Successive replacements in a nanobody against the ATP synthase epsilon chain

The nanobody covers one face of the ATP synthase epsilon chain from Acetobacteraceae, a patch built from neighbouring strands and the loops beside them. The patch is largely apolar, with phenylalanine, isoleucine, methionine and valine side chains, but a histidine, two arginines and exposed backbone groups give it polar character as well. The structures and binding effects described here are all computed; none has been measured in a laboratory.

The target sequence is: MRLTIATPDALLLEQDGVVSLRAEDESGTFGIMAGHVPFLTALTPSVVSWRDENGREKHCAVRGGLLTVRDGQQIAIATRQAFLGDDIARLEDKLRAGIAAAEESERTERVAAAQMQAAAIRRIMGLLRPGLAGPGRRGAP
The starting nanobody sequence is: QVQLQESGGGLVQAGGSLRLSCAASGNVSVSGSMGWYRQAPGKEREFVAAIYGGGRTFYADSVKGRFTISRDNAKNTVYLQMNSLKPEDTAVYYCASMIRGYWGQGTQVTVSS

Computed backbone of the complex, before any changes:
């Protein structure tokens, strides 16, 4: 089988000679071998692992994504973030850190959006000067 | 050491039934993703059925509605119930640990017309 792993910015991996792959979706852990029926699933944040023709195992942590199987031979993973490595435990740590960073970025964006809305409301209320003093509706995120 | 061992193959008439068993041993567990594949003479090995860790099942279109994959975690065994057998189902049937990428030795199924 041929495995591809891509982010929006880059093709991270393209490897032939994959004999098996294991991954995780919301239903649990699953495996794919050559000749598998067409398959589409959403991956959890997890470590994807595969074995080559030489019996070597390789690993990639993914921060969610989509996995597709086509023609029983082609496995494609599209993910927002991925980490290649040899140590599952270290990959899980990198994944945990990546999730935390993404959550922090999302919180910061929500706070900034709320502050912009509050500032816009105060500006509008300032323009409607007579009789509309101070409806300080949203002082916090 | 044998890690996957198939049994229950044999000769059967068209329209008949067989139940294949796959006993796992060693460090191989059937609680993960397990599958059945088959290979007819002069053909590539093809997918038949899979059961995933969460119990979700998949079947090739050619066997859907006729074959049922199941497992017994206590016996560390996976099963393929094959009903309404056709001559086209004649093959060596292989059990696979899809998590580990391991194959069994295969069991012959022959369906006579």
């Amino acid at each position: 089988m041929r495995l591809t792993i891509a982010t929006p910015d880059a093709l991270l991996l393209e490897q032939d000679g994959v004999v098996s792959l294991r991954a995780e979706d919301e239903s649990g852990t699953f495996g794919i071998m050559a000749g598998h029926v067409p398959f589409l699933t959403a991956l959890t944040p997890s470590v994807v692992s595969w074995r080559d023709e030489n019996g070597r195992e390789k690993h990639c942590a993914v921060r969610g994504g989509l996995l597709t199987v086509r023609d029983g031979q082609q496995i494609a993973i599209a993910t927002r973030q991925a980490f290649l490595g040899d140590d599952i435990a270290r990959l899980e740590d990198k994944l945990r850190a990546g999730i935390a960073a993404a959550e922090e970025s999302e919180r910061t964006e929500r706070v900034a959006a709320a502050q912009m809305q509050a500032a816009a409301i105060r500006r509008i209320m300032g323009l409607l000067r007579p009789g509309l003093a101070g409806p300080g509706r949203r002082g916090a995120p | 050491q044998v890690q996957l061992q198939e049994s229950g193959g044999g000769l059967v008439q068209a329209g008949g039934s067989l139940r294949l068993s796959c006993a796992a041993s060693g460090n191989v567990s059937v609680s993960g993703s397990m599958g059945w594949y088959r290979q007819a003479p002069g053909k590539e090995r093809e997918f038949v059925a899979a059961i995933y860790g969460g119990g979700r099942t998949f079947y090739a279109d050619s066997v859907k509605g006729r074959f049922t994959i199941s497992r017994d975690n206590a016996k560390n065994t996976v099963y393929l119930q094959m009903n309404s057998l056709k001559p086209e189902d004649t093959a060596v049937y292989y059990c696979a640990s899809m998590i580990r990428g391991y194959w069994g030795q295969g069991t012959q199924v022959t369906v006579s017309s």

In the starting complex, Ser33 of the first binder loop (CDR1) touches target Phe30, and its side chain hydrogen-bonds to the backbone of target Gly31. In CDR2, Tyr52 lies against target Phe30 and Phe39 and hydrogen-bonds to target His36, Phe58 rests on target Val37 and Phe39, and Gly53 and Gly54 make backbone-to-backbone hydrogen bonds with target Thr29 and Ser27. In CDR3, Met98 covers target Gly31, Ile32 and Met33, Ile99 meets target Arg22, Thr29 and Phe30, and the backbone of Arg100 hydrogen-bonds to target Arg51. Framework residues Tyr37, Phe47 and Trp103 complete the contact. Each step below is compared with the parent sequence, meaning the best design up to that point.

The first step is Arg100Lys, in CDR3. Arg100 reaches the target through its backbone, which hydrogen-bonds to target Arg51. It is Arg100Lys whose predicted consequences for binding are reported here: binding improves. Lys100 keeps the same backbone hydrogen bond, so the contacts do not explain the gain. Lys100 enters the parent sequence.

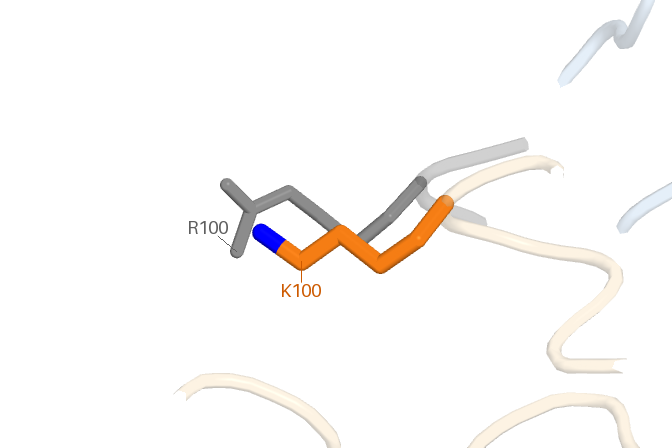
Close-up of Arg100Lys, with the old side chain in gray and the new one in orange; no target residue, which would be blue, is close enough to be drawn. The close-ups each come from a single predicted structure, whose polar contacts are dashed; the discussion ignores those that don't recur across predictions.

The next step joins two CDR3 replacements, Ile99Trp and Lys100Trp. Ile99 lies against target Arg22 and Phe30, while Lys100 holds target Arg51 through its backbone. The modelled affinity of the Ile99Trp, Lys100Trp variant for the target decreases. Trp99 touches Thr29 as well as Arg22 and Phe30, and Trp100 adds contact with Arg22, but Tyr37 loses its hydrogen bond to the backbone of target Met33. That loss may contribute, though the two replacements cannot be judged separately. The parent sequence is unchanged.

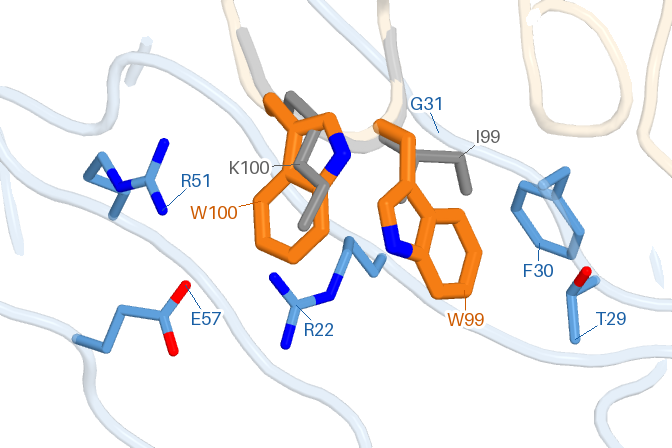
Close-up of Ile99Trp and Lys100Trp, with target Arg22, Thr29, Phe30, Gly31, Arg51 and Glu57.

Three replacements follow together: Ser33Ala in CDR1, Gly54Leu in CDR2 and Ser97Thr in CDR3. Ser33 contacts target Phe30 and hydrogen-bonds to the backbone of Gly31, Gly54 shares a backbone hydrogen bond with target Ser27, and Ser97 only grazes target Met33. Ser33Ala, Gly54Leu and Ser97Thr together weaken predicted binding to the target by a large margin. The model finds no reliable placement for the variant. Alanine has no hydroxyl with which to replace the serine's hydrogen bond, which may be part of the cause, but the shares of the three remain unknown. None is kept.

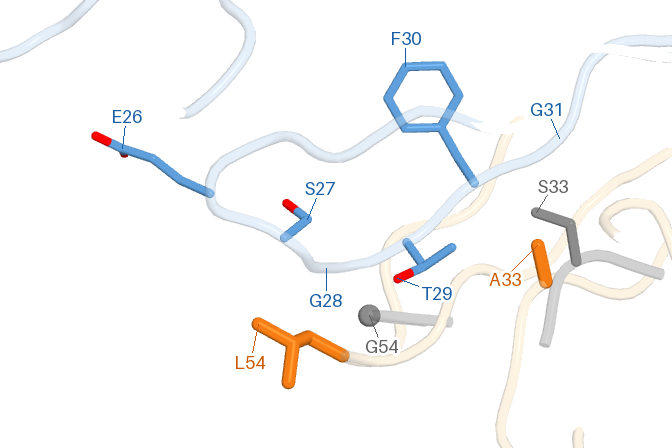
Close-up of Ser33Ala and Gly54Leu, with target Glu26, Ser27, Gly28, Thr29, Phe30 and Gly31.

Tyr59Val and Met98Tyr are tried next. Tyr59, in CDR2, makes only marginal contact with target Val37, whereas Met98, in CDR3, lies across target Gly31 and Met33. The Tyr59Val, Met98Tyr mutant is predicted to bind the target far less avidly than the parent sequence. No dependable binding arrangement emerges. A tyrosine ring is bulkier and stiffer than a methionine chain and may not fit the same space, although the pair is not separated. Both positions revert.

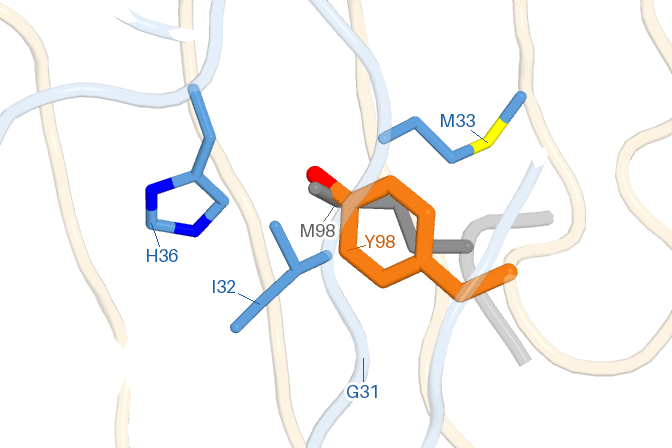
Close-up of Met98Tyr, with target Gly31, Ile32, Met33 and His36.

Ser33Tyr is a single replacement in CDR1, at the serine that touches target Phe30 and hydrogen-bonds to the backbone of Gly31. Introducing Ser33Tyr is expected to lower binding to the target by a large amount. The complex is no longer placed with confidence. Tyrosine retains a hydroxyl but is much larger, so lack of room is a plausible reason. Ser33 stays.

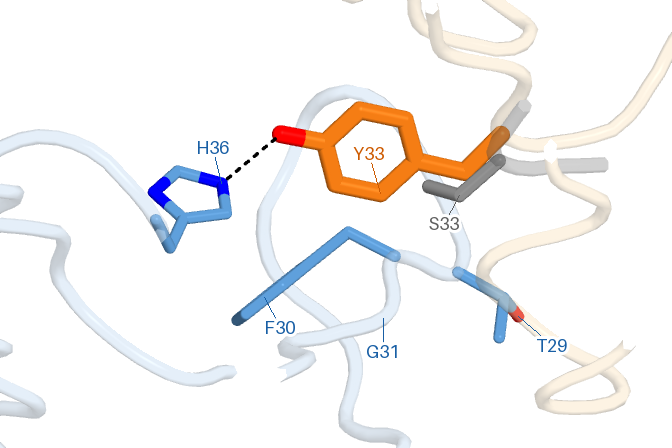
Close-up of Ser33Tyr, with target Thr29, Phe30, Gly31 and His36.

Tyr52Leu, also alone, alters the CDR2 residue that lies against target Phe30 and Phe39 and hydrogen-bonds to His36. Consider Tyr52Leu, which is predicted to worsen binding severely. The modelled pose becomes unreliable. Leucine is apolar and has no ring, so it can neither hydrogen-bond to His36 nor offer an aromatic face to the two phenylalanines, and this probably matters. Tyr52 remains in the parent sequence.

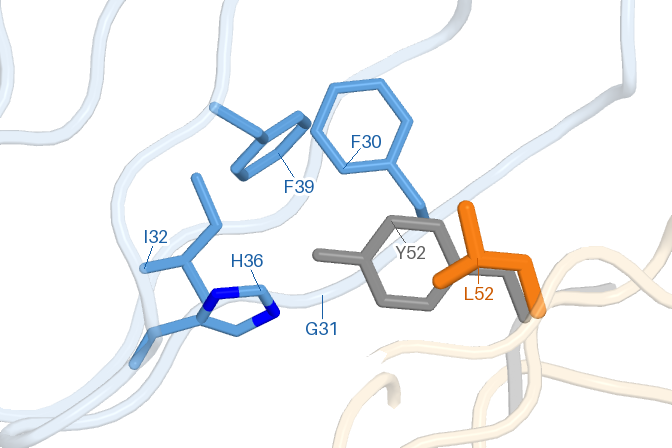
Close-up of Tyr52Leu, with target Phe30, Gly31, Ile32, His36 and Phe39.

The following step pairs Arg56Asn with Phe58Tyr, both in CDR2. Arg56 rests against target Phe39, and Phe58 touches target His36, Val37 and Phe39. It is this pair whose computed consequences for binding are reported here: binding worsens. The new contacts cannot be assigned with confidence. The shorter asparagine may give up some of the cover over Phe39, but the separate effects are not resolved. Arg56 and Phe58 are retained.

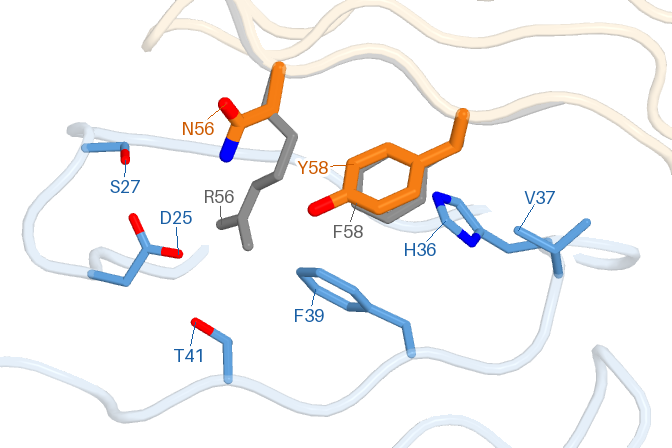
Close-up of Phe58Tyr and Arg56Asn, the variant laid onto the earlier design's pose, with target Asp25, Ser27, His36, Val37, Phe39 and Thr41.

Val28Ile, Tyr52His and Ile99Trp come as a set. Val28, in CDR1, has no steady contact with the target; Tyr52 touches Phe30 and Phe39 and hydrogen-bonds to His36; Ile99 lies against Arg22 and Phe30. The predicted affinity of the Val28Ile, Tyr52His, Ile99Trp variant for the target increases greatly. His52 reproduces every contact of Tyr52, and Trp99 adds Thr29. Elsewhere, Ser33 now also touches Gly31, Gly53 hydrogen-bonds with Thr29 through its backbone, and Met98 reaches Ile32, while Tyr37 loses its bond to Met33. Histidine, like tyrosine, is both aromatic and polar, which may explain why the contacts at position 52 survive. The gain belongs to the set, and all three replacements enter the parent sequence.

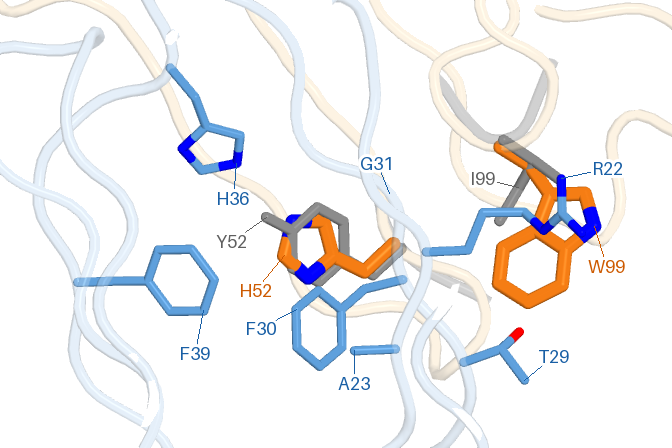
Close-up of Tyr52His and Ile99Trp, with target Arg22, Ala23, Thr29, Phe30, Gly31, His36 and Phe39.

Three CDR2 replacements are next: Gly53Glu, Phe58Tyr and Tyr59Ile. Gly53 bonds to target Thr29 backbone to backbone, Phe58 touches His36, Val37 and Phe39, and Tyr59 skims Val37. Gly53Glu, Phe58Tyr and Tyr59Ile together weaken modelled binding to the target. Glu53 gains contacts with Thr29, and positions 58 and 59 keep theirs. However, Ser33 loses Gly31, His52 loses Phe39, and Trp99 exchanges Thr29 for Ser20, Leu21 and Ser49. The local gains may therefore be offset by disturbance elsewhere. None of the three is carried forward.

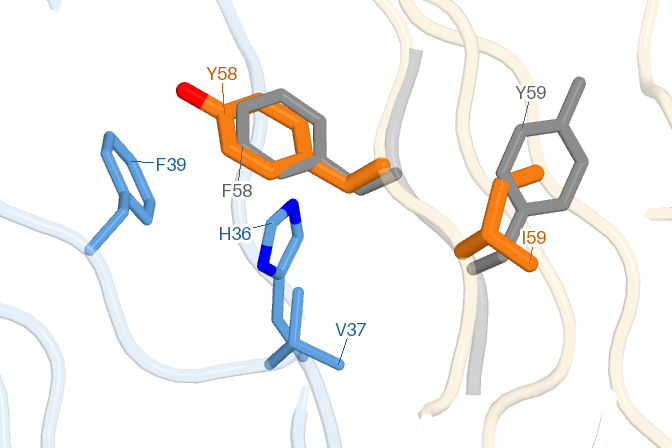
Close-up of Phe58Tyr and Tyr59Ile, with target His36, Val37 and Phe39.

Gly54Val stands alone. Gly54, in CDR2, lies just within reach of target Ser27, Gly28 and Thr29. The Gly54Val mutant is expected to bind the target far less avidly than the parent sequence. Val54 actually makes firmer contact with Ser27, so the likelier problem is the bulk of any side chain where glycine has none. Gly54 is kept.

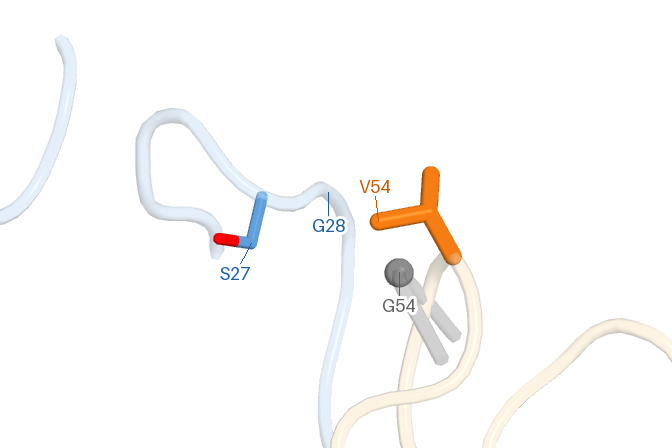
Close-up of Gly54Val, with target Ser27 and Gly28.

Ser33Arg returns to the CDR1 serine, which touches target Phe30 and Gly31 and hydrogen-bonds to the Gly31 backbone. Introducing Ser33Arg is predicted to lower binding to the target strongly. No trustworthy pose results. Arginine is long and charged, and probably suits neither the space nor the apolar neighbour Phe30. Serine is retained.

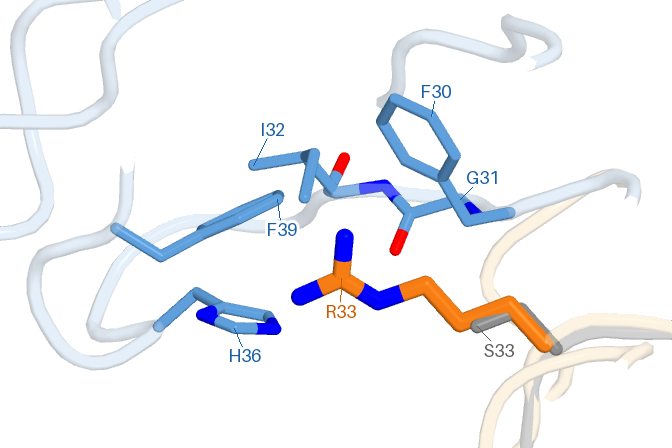
Close-up of Ser33Arg, the variant laid onto the earlier design's pose, with target Phe30, Gly31, Ile32, His36 and Phe39.

Ser33Arg is next combined with Lys100Arg and Gly101Thr. Ser33 has the contacts just described; Lys100 and Gly101, in CDR3, sit at the margin of target Ser20 and Arg51, with Gly101 also near Met33. Consider this trio, which is computed to worsen binding severely. The placement is again uncertain. Arg33 has the same large effect alone and may account for the result, leaving the contributions of Arg100 and Thr101 open. The parent sequence stands.

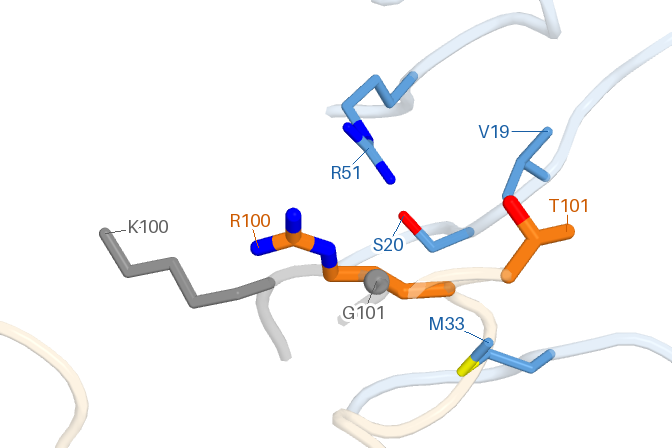
Close-up of Lys100Arg and Gly101Thr, the variant laid onto the earlier design's pose, with target Val19, Ser20, Met33 and Arg51.

Ser33Thr and Gly54Val are then introduced together, the first at the serine bonded to the Gly31 backbone, the second at the glycine close to Ser27, Gly28 and Thr29. It is this double replacement whose predicted consequences for binding are reported here: binding worsens greatly. The model settles on no clear arrangement. Val54 is similarly harmful by itself, so threonine's part cannot be told, even though it keeps a hydroxyl. Both are dropped.

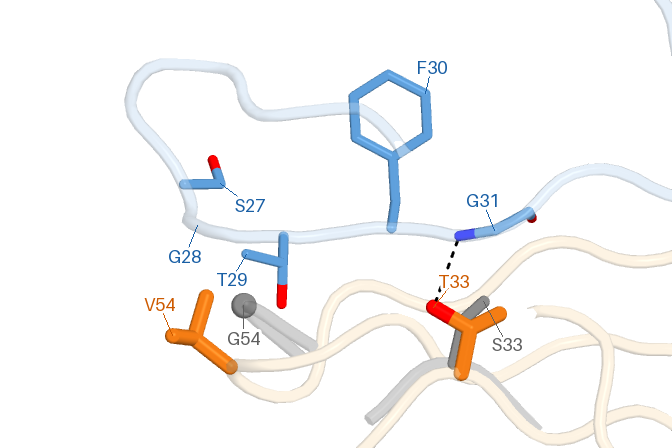
Close-up of Ser33Thr and Gly54Val, with target Ser27, Gly28, Thr29, Phe30 and Gly31.

Ser33Asp, His52Phe and Trp99Leu touch three contact positions at once. Ser33 meets Phe30 and Gly31, His52 meets Phe30 and Phe39 and hydrogen-bonds to His36, and Trp99 covers Arg22, Thr29 and Phe30. The computed affinity of the Ser33Asp, His52Phe, Trp99Leu variant for the target decreases sharply. Its contacts cannot be read with confidence. Phenylalanine keeps a ring but cannot hydrogen-bond to His36, one possible cause among several. All three are set aside.

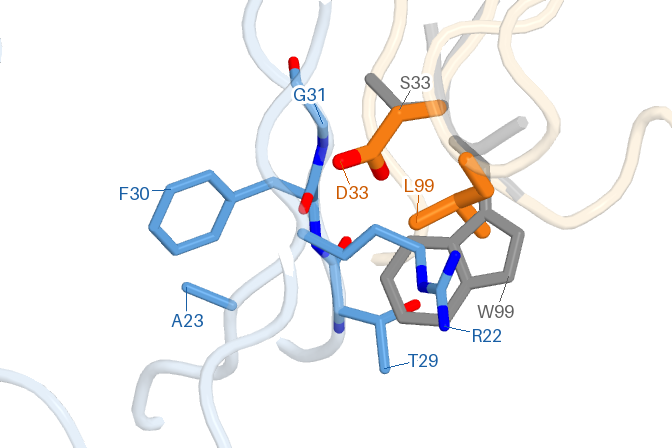
Close-up of Trp99Leu and Ser33Asp, the variant laid onto the earlier design's pose, with target Arg22, Ala23, Thr29, Phe30 and Gly31.

Trp99His and Lys100Asn change adjacent CDR3 residues. Trp99 lies against target Arg22, Thr29 and Phe30, and Lys100 comes only loosely near Ser20 and Arg51. Trp99His and Lys100Asn together strengthen predicted binding to the target. His99 keeps all three contacts of the larger tryptophan, and the backbone of Asn100 hydrogen-bonds to Arg51. This regained bond may help, but the pair is not separated. His99 and Asn100 join the parent sequence.

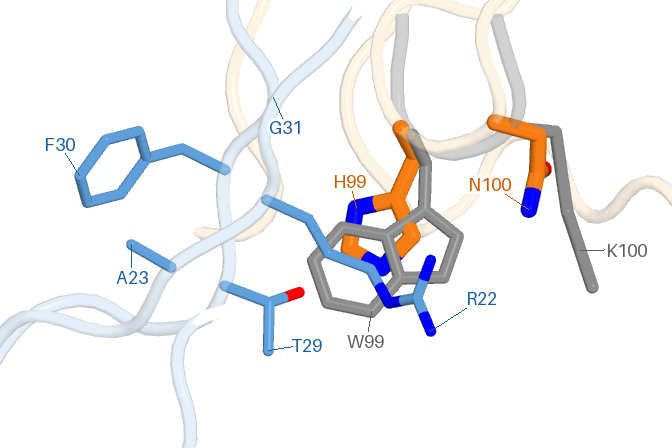
Close-up of Trp99His and Lys100Asn, with target Arg22, Ala23, Thr29, Phe30 and Gly31.

Ser33Thr, His52Tyr and Asn100Asp form another set. Ser33 and His52 hold the contacts already described with Phe30, Gly31, His36 and Phe39, and Asn100 bonds to Arg51 through its backbone. The Ser33Thr, His52Tyr, Asn100Asp mutant is predicted to bind the target far less avidly than the parent sequence. No firm pose is found. Tyr52 serves in the starting design and Asp100 would place a negative charge near an arginine, so simple chemistry does not identify the cause. None is adopted.

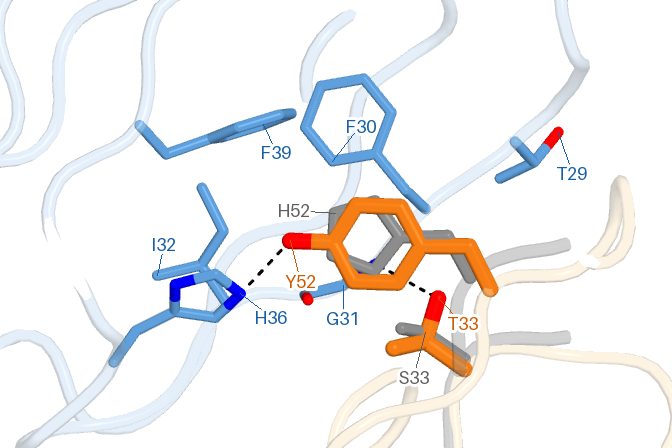
Close-up of His52Tyr and Ser33Thr, with target Thr29, Phe30, Gly31, Ile32, His36 and Phe39.

Gly53Trp and His99Gln are paired next. Gly53 shares a backbone hydrogen bond with target Thr29, and His99 lies against Arg22, Thr29 and Phe30. Introducing Gly53Trp and His99Gln is expected to lower binding to the target by a large amount. Trp53 covers Gly28 and Thr29 but loses the backbone bond, and Gln99 no longer touches Phe30. Arg56 gains a salt bridge to target Asp25, and Tyr37 a bond to Met33, yet these do not compensate. Glutamine's lack of an aromatic ring may explain the lost Phe30 contact. Gly53 and His99 are retained.

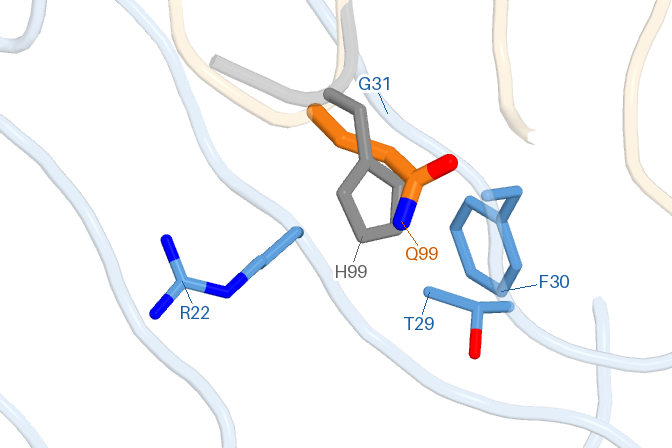
Close-up of His99Gln, with target Arg22, Thr29, Phe30 and Gly31.

The best design overall is thus the parent sequence containing His99 and Asn100. It differs from the starting nanobody by Val28Ile, Tyr52His, Ile99His and Arg100Asn, and its predicted binding is far better, with moderate confidence in the modelled interface.

The final nanobody sequence is: QVQLQESGGGLVQAGGSLRLSCAASGNISVSGSMGWYRQAPGKEREFVAAIHGGGRTFYADSVKGRFTISRDNAKNTVYLQMNSLKPEDTAVYYCASMHNGYWGQGTQVTVSS

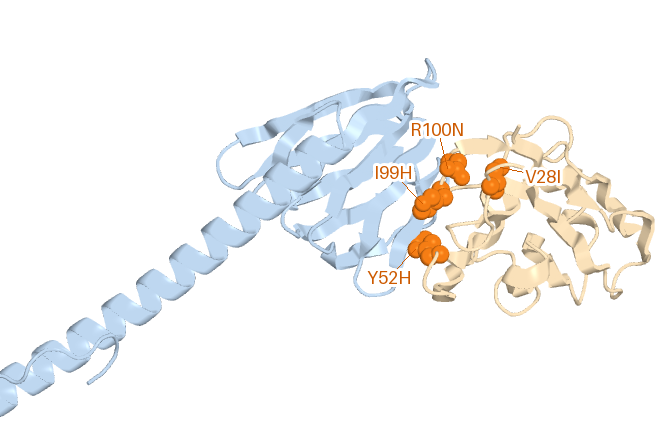
The whole final complex, with the target in pale blue, the binder in pale orange, and the side chains that differ from the start as orange spheres.

The predictions favor a binder that fits closely around target Phe30 and Gly31. Position 33 appears to want serine, small and able to hydrogen-bond to the Gly31 backbone: tyrosine and arginine each fail alone, while alanine, threonine and aspartate fail only in company, so their own effects are less certain. Position 52 favors a ring that can also hydrogen-bond to His36. Histidine and tyrosine both make these contacts, leucine alone is strongly unfavorable, and phenylalanine appears only in a failed set. Position 54 favors glycine, since valine alone is costly despite touching Ser27. Glycine at 53 also looks preferable, though glutamate and tryptophan were tried only alongside other changes.

In CDR3, position 99 favors an aromatic side chain against Arg22, Thr29 and Phe30. Tryptophan and then histidine belong to improved sets, but tryptophan also appears in a weaker one, so its neighbours matter. Position 100 works mainly through its backbone bond to Arg51 and tolerates several side chains; lysine helps alone, and asparagine helps together with His99. Methionine at 98 and phenylalanine at 58 are best left to cover the apolar strand and loop, with the caution that their replacements were never isolated. What the predictions advise against is bulk or charge at position 33, any side chain at position 54, and the loss of polarity and ring at position 52. They also warn that an added contact is no guarantee of stronger binding, because several weaker variants gain contacts in one place while losing them in another.